Nanobody design against a Eubacteriales C4 zinc finger protein

The target is a topoisomerase DNA-binding C4 zinc finger domain-containing protein from Eubacteriales.

Target sequence: MNEFIREGWQDCDNCGKEYLVRKVKYPITDSAHTINCPYCYAIVGKVPKGTDDYDLLTKEEMLRRQEDYNSRPECPECGKKMVIREGYSKFWGCSNFPTCNGSRKIQE

Starting nanobody: QVQLVESGGGLVQAGGSLRLSCAASGSVFSINYMGWYRQAPGKQRELVAVIRRSGRTDYADSVEGRSTISSDNAKNTVYLQLSSLKPEDTAVYYCNAVEPDFVNPRELIHYWGQGTQVTVSS

Co-folded model of the target and the binder:
């Protein structure tokens, strides 16, 4: 029977702190493993062998990532968020490179 | 943002060894895993090795037994030790780091370095 890991905000049974669970996708198969509370590292679940995994976030890290995400420009070719890459000099590259090759110059 | 800088490439004779390094900087807290890819002229970019935040590693079949991926204690630098090198290992080696997309976490955001050339002479 496959164990289903629930997404969303949850309380840690060991330390009582609230953390966020988000399902993510691996590009390659990973072995079965445990997932752990981001505060106290107690085991909070098990992930079967496969390409699915889970990202467990503290409230602080979730807020930091939201602010960073909102600050990034969108790719002119596909609309996905861009990341800083370095070629001859730094530029915005698509987060889906090399599948998408959209780019923007960095403006001061 | 995450920046990746590769080093350690060069010219080496067949049977030799090289150690590649990748230093990550910036907002590294969200990185799920790091890895190495390579791209030979006229070929697709292919996975070589990956290391997860936990330290778990995986290798492509083509380099298993001839490569070791590792990280330092700070987890901001990963290494790829290549041994028993063959001319077919000639490629540009790219460091890769991956984090979930904040809005759609089933999608991944890829960060890439600019690459380091490895050339294996016969």
């Amino acid at each position: 029977m496959n164990e289903f890991i629930r997404e969303g905000w949850q309380d840690c049974d060991n330390c009582g702190k609230e953390y966020l669970v988000r399902k993510v996708k691996y590009p390659i198969t990973d072995s079965a493993h445990t997932i752990n509370c981001p505060y106290c590292y107690a085991i909070v679940g098990k992930v079967p062998k496969g390409t699915d995994d889970y990202d467990l976030l503290t409230k602080e890290e979730m807020l930091r990532r939201q602010e960073d995400y909102n600050s990034r420009p969108e790719c002119p070719e596909c609309g996905k968020k861009m990341v800083i890459r370095e070629g001859y000099s730094k530029f915005w590259g698509c987060s889906n490179f090399p599948t998408c090759n959209g780019s923007r110059k960095i403006q001061e | 943002q995450v920046q990746l800088v590769e080093s350690g490439g060069g010219l080496v004779q067949a049977g030799g060894s090289l150690r590649l390094s990748c230093a990550a900087s910036g907002s590294v807290f969200s990185i799920n895993y790091m890895g190495w890819y390579r791209q030979a002229p006229g070929k697709q970019r292919e996975l070589v090795a990956v290391i997860r935040r936990s330290g778990r590693t995986d290798y492509a079949d083509s380099v298993e037994g001839r490569s070791t991926i590792s990280s330092d204690n700070a987890k901001n630098t990963v290494y790829l030790q290549l041994s028993s090198l063959k001319p077919e290992d000639t490629a540009v080696y790219y460091c890769n780091a991956v984090e979930p997309d904040f809005v759609n976490p089933r999608e991944l955001i890829h960060y890439w370095g600019q690459g380091t050339q490895v050339t294996v002479s016969s």

All structures and binding outcomes described here are computed predictions, not measurements.

The first round makes the swap Y33F in the nanobody's CDR1 (numbering runs sequentially along each chain), and predicted affinity is about the same. Either ring rests against the target's Y26 and P27, which suggests that the hydroxyl adds little. The starting design remains the parent, the best design so far, on which the next swap is made.

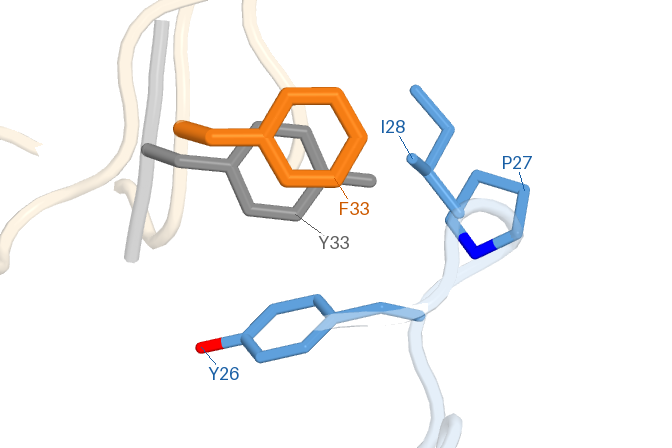
Y33F is shown with the old side chain in gray, the new one in orange and target residues Y26, P27 and I28 in blue. Only one of the repeated predictions is pictured each time, with dashes for its possible hydrogen bonds; some don't hold up in repeat predictions, and the text doesn't count them.

F102M, in CDR3, is level with the parent by the score. Like phenylalanine, methionine lies against the target's helical residues M62, R65, Q66 and Y69, and its backbone hydrogen-bonds to target R22. A flexible hydrophobic chain can apparently stand in for the ring.

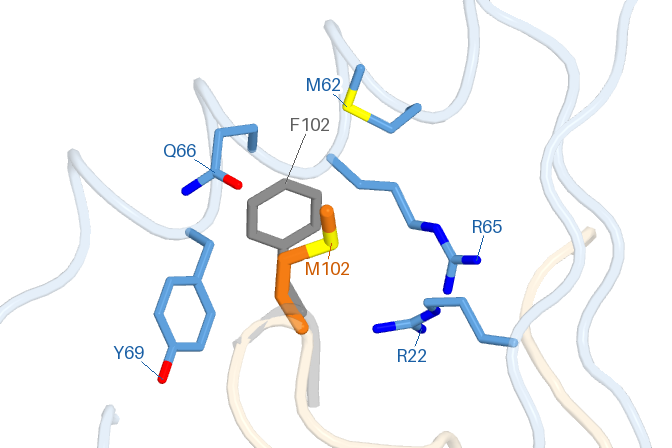
F102M is shown with target R22, M62, R65, Q66 and Y69.

With D58T in CDR2, predicted affinity rises. Aspartate only grazes the target's I28, whereas threonine settles against it. A neutral side chain with a methyl group is plausibly a better neighbor for isoleucine than a carboxylate, which prefers water. Distant contacts also change, with binder Q1 gaining some and H110 and W112 losing others, so the benefit may not be wholly local. D58T is carried forward.

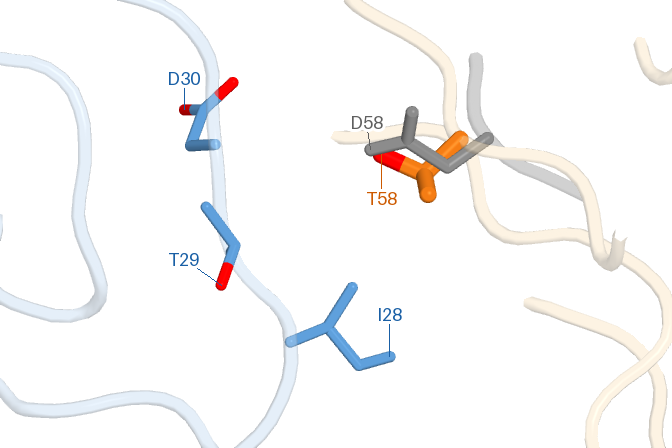
D58T appears beside target I28, T29 and D30.

The CDR3 swap R106Y is expected neither to help nor to hurt. Arginine forms a salt bridge with target E7 and touches K23 and K25, but brings its positive charge close to that of K23. Tyrosine lies against target K23 and V24. Losing the attraction and the repulsion together may roughly cancel out.

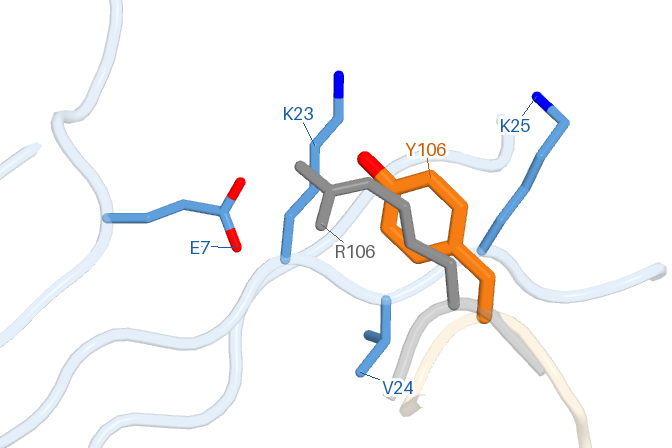
R106Y is drawn with target E7, K23, V24 and K25.

Next door, E107M performs much like the parent in silico. The glutamate's salt bridge to target K80 disappears, and methionine merely brushes target N96. Since so little replaces it, that bridge seems to contribute little.

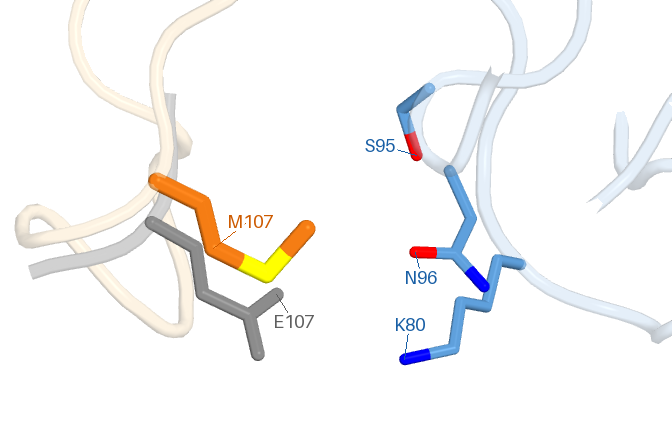
Target K80, S95 and N96 are shown around E107M.

Returning to position 102, F102Y leaves predicted affinity essentially unchanged. Tyrosine keeps the contacts with the target helix and R22, and adds a hydrogen bond to target Q66. The new bond may do no more than repay the cost of taking the hydroxyl out of water.

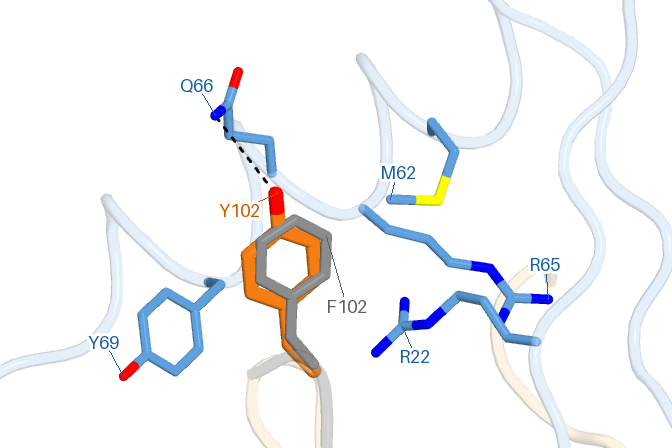
F102Y appears with target R22, M62, R65, Q66 and Y69.

E99D shortens an acidic side chain in CDR3 and ties with the parent by the score. Glutamate pairs with target R72 while sitting near the like charge of target D68. Aspartate forms its salt bridge with target R65 instead, so one arginine partner appears to substitute for another.

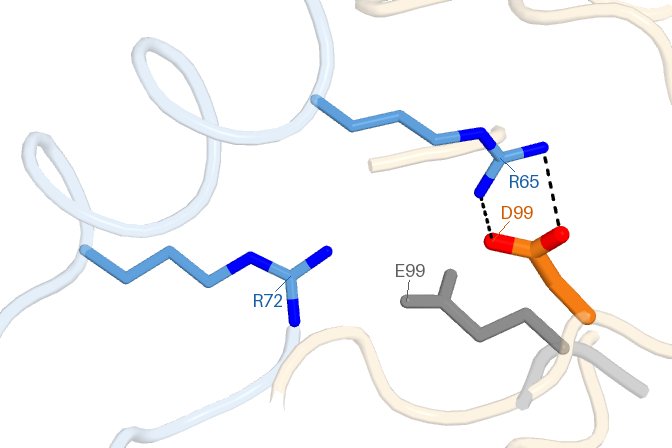
E99D is shown with target R65 and R72.

V103I, also in CDR3, makes no real difference to predicted affinity. Valine and isoleucine both lean on target Y69, and the extra carbon finds no new partner.

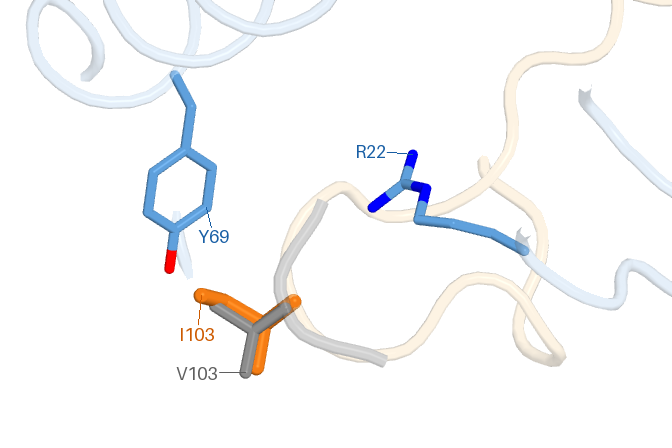
V103I is drawn beside target R22 and Y69.

The next round tries P100E in CDR3, which underperforms in silico. Glutamate retains proline's contact with target V24 and adds a salt bridge to target R22. However, the nanobody shifts on the target, and binder N32 and Y33 lose their packing against target Y26 and I28, respectively. Proline restricts the backbone and may hold the loop in a shape worth more than the new charge pair. The parent keeps P100.

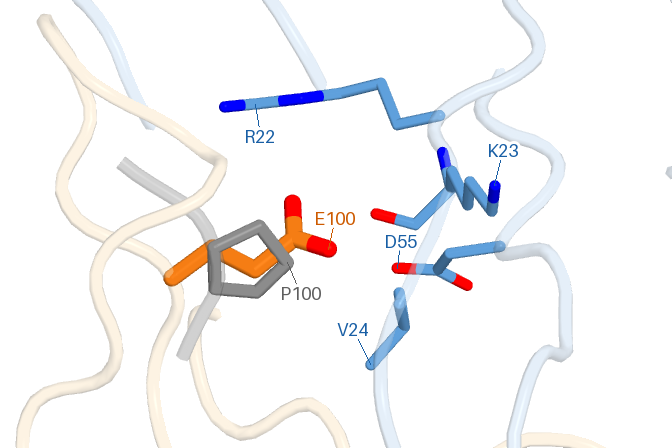
P100E appears with target R22, K23, V24 and D55.

R52K, in CDR2, outperforms the parent in silico. Arginine forms a salt bridge with target D30 and a hydrogen bond to the backbone of T29. Lysine gives up that backbone bond but bridges to both D30 and D53 on the target, hydrogen-bonds to its H33 and lies along its Y26. Nearby, binder V50 comes into contact with target Y26 and P27, and binder T58 gains a hydrogen bond to Y26. Since the charge is unchanged, the likely explanation is that lysine's compact tip fits this acidic site better. R52K joins D58T in the parent.

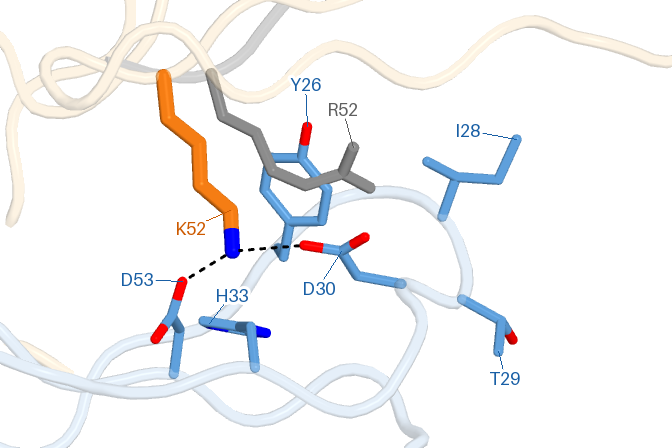
R52K is shown with target Y26, I28, T29, D30, H33 and D53.

Predicted affinity holds steady with S30G in CDR1. Serine and glycine each make only glancing contact with target R65, so there seems to be little to lose by removing the side chain.

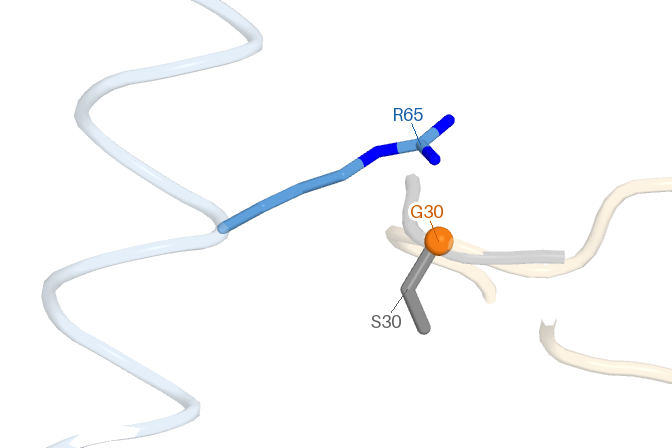
S30G is drawn next to target R65.

N32L, in the same loop, is comparable to the parent by the score. Asparagine's hydrogen bond to target D55 gives way to leucine's packing against target V24 and D55, while binder P100 loses its own contact with V24. The exchange looks about even.

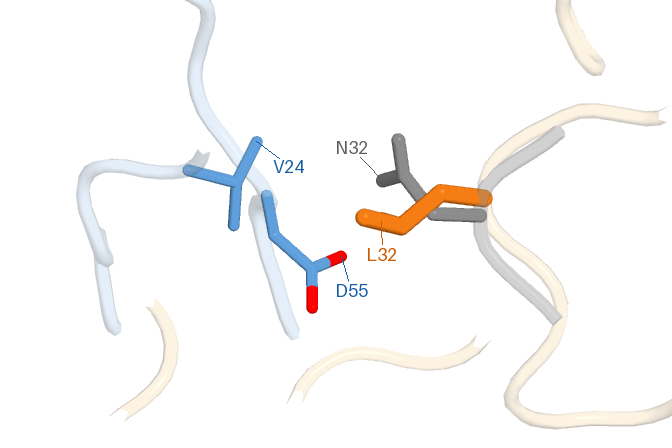
N32L appears beside target V24 and D55.

The CDR2 swap R56N is expected to hurt. Arginine forms a salt bridge with the target's D30, hydrogen-bonds to its S31 and rests against its H33. Asparagine makes no lasting contact with the target, probably because it lacks both the reach and the charge. The hydrogen bond from binder T58 to target Y26 is lost as well. R56 stays.

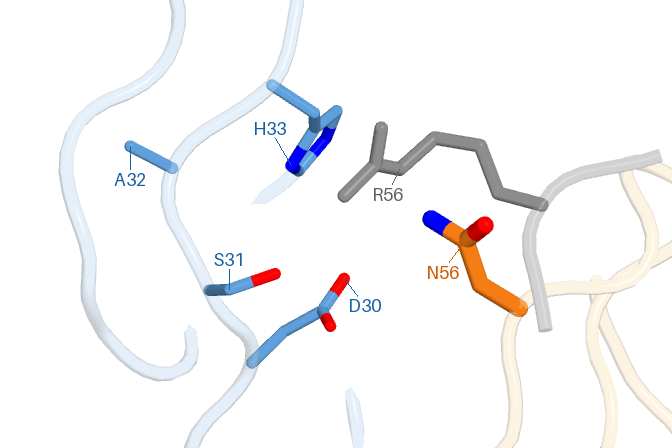
Target D30, S31, A32 and H33 are shown around R56N.

Back in CDR1, S30Q matches the parent in silico. Where serine only skims target R65, glutamine reaches target D68 and hydrogen-bonds to it. The backbone of binder F29 meanwhile loses its bond to R65, which may offset the gain, although S30G loses that bond too without evident cost.

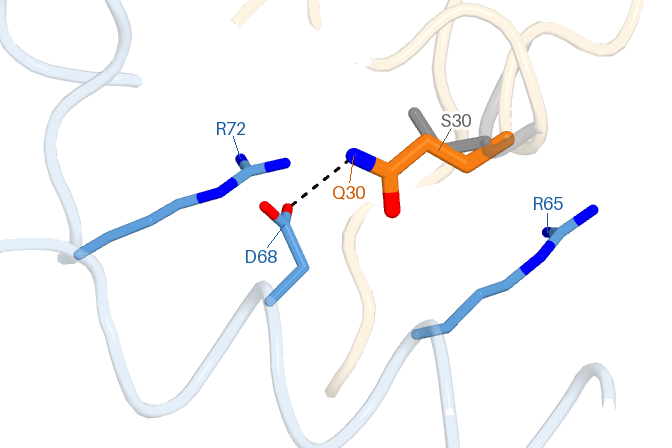
S30Q is shown with target R65, D68 and R72.

At the neighboring position, F29Q has little effect on predicted affinity. Phenylalanine lies across R64, R65 and D68 of the target helix, while glutamine keeps only the backbone hydrogen bond to R65. The ring's contact with this charged surface is presumably worth less than its extent suggests.

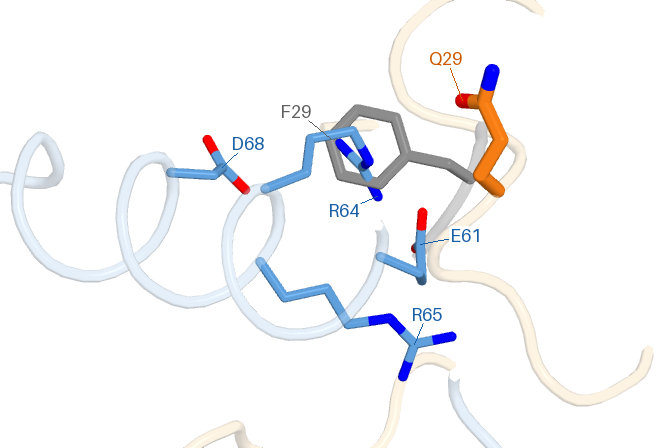
F29Q is drawn with target E61, R64, R65 and D68.

Predicted affinity falls with T58Y in CDR2. Threonine touches target Y26 and I28 and hydrogen-bonds to Y26, whereas tyrosine retains only the I28 contact. Binder V50 also parts from target P27, and binder K52 loses its bond to target H33. The large ring seems to disturb the close fit of the surrounding residues, and the parent keeps threonine.

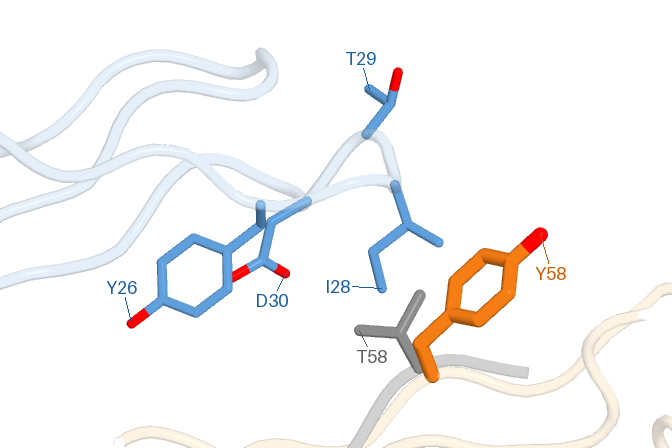
T58Y appears with target Y26, I28, T29 and D30.

L108Q, in CDR3, is superior by the score. Leucine in the parent scarcely reaches target K25, but glutamine lies against that residue and hydrogen-bonds to its backbone. The amide probably helps by satisfying a backbone group, which leucine's side chain cannot do. In CDR2, K52 also gains packing against target D53, and R56 a hydrogen bond to target H33. L108Q is carried forward.

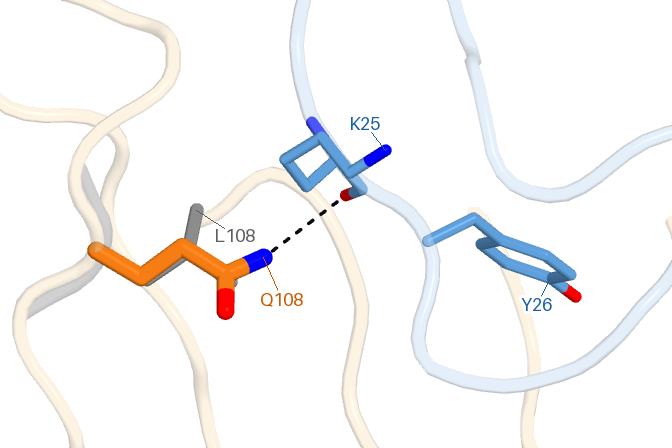
L108Q is shown beside target K25 and Y26.

Y33F is tried again, now on the updated parent, and predicted affinity stays about where it was. Both rings still sit against target Y26 and P27, so the hydroxyl appears dispensable in this setting too.

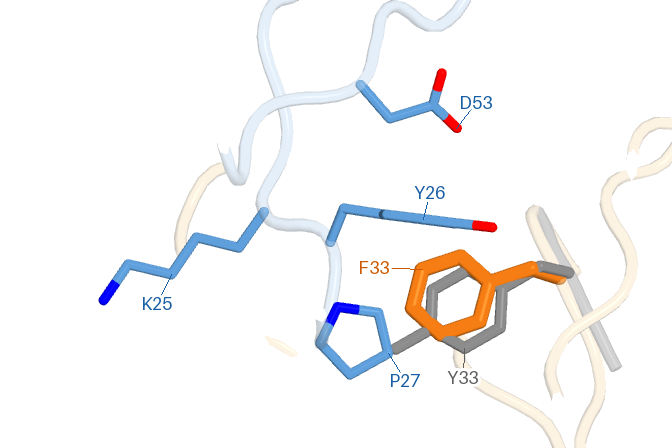
Y33F is drawn with target K25, Y26, P27 and D53.

With E99Y in CDR3, predicted affinity falls sharply. Glutamate's salt bridge to target R72 is lost, and tyrosine finds no stable partner. Binder F29, K52 and R56 also lose interactions with target R65, D53 and H33, respectively. Removing the like charge near target D68 evidently does not compensate. Since aspartate is tolerated here, the position seems to need an acid that can reach a target arginine, or to lack room for a ring, or both. The swap is not kept.

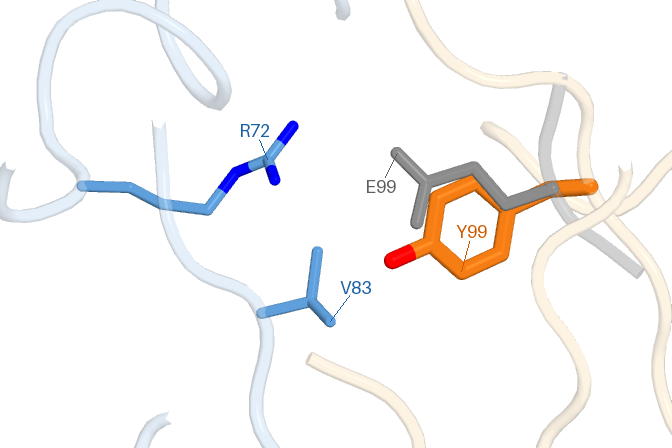
E99Y appears with target R72 and V83.

The best design overall carries D58T, R52K and L108Q. It is far superior to the starting nanobody by the score, and its interface is predicted with confidence.

Final nanobody: QVQLVESGGGLVQAGGSLRLSCAASGSVFSINYMGWYRQAPGKQRELVAVIKRSGRTTYADSVEGRSTISSDNAKNTVYLQLSSLKPEDTAVYYCNAVEPDFVNPREQIHYWGQGTQVTVSS

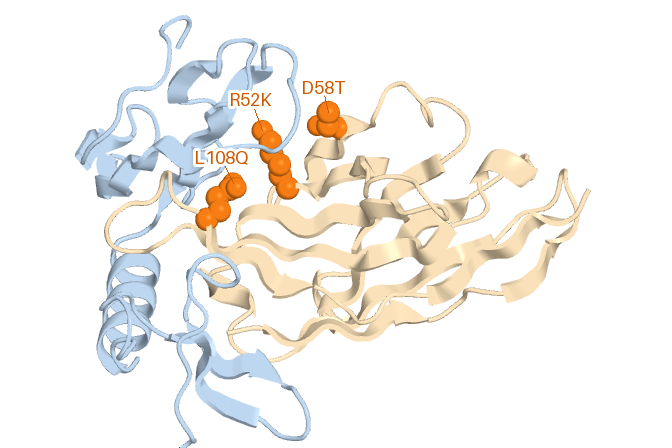
The final complex is shown with the target in pale blue, the binder in pale orange and the side chains from R52K, D58T and L108Q as orange spheres.

The predictions favor a binder that fits closely around the target's stretch from K25 to H33, together with its D53. On the binder, that means lysine at 52 to pair with target D30 and D53, and arginine at 56 to reach target D30, S31 and H33. It also means a small, neutral threonine at 58 against target Y26 and I28, and glutamine at 108 to bond with the backbone of target K25. In CDR3, the predictions also favor keeping an acid at 99 and proline at 100.

Other binder positions allow more choice. Tyrosine or phenylalanine serves at 33, phenylalanine, methionine or tyrosine covers the target helix from 102, and valine or isoleucine suits 103. The swaps tried at 29, 30, 32, 106 and 107 are about neutral, even where they add a hydrogen bond or remove a salt bridge. The changes to avoid, on the computed evidence, are aspartate or a bulky ring at 58, a short neutral residue at 56, glutamate in place of the proline at 100 and, above all, tyrosine in place of the acid at 99.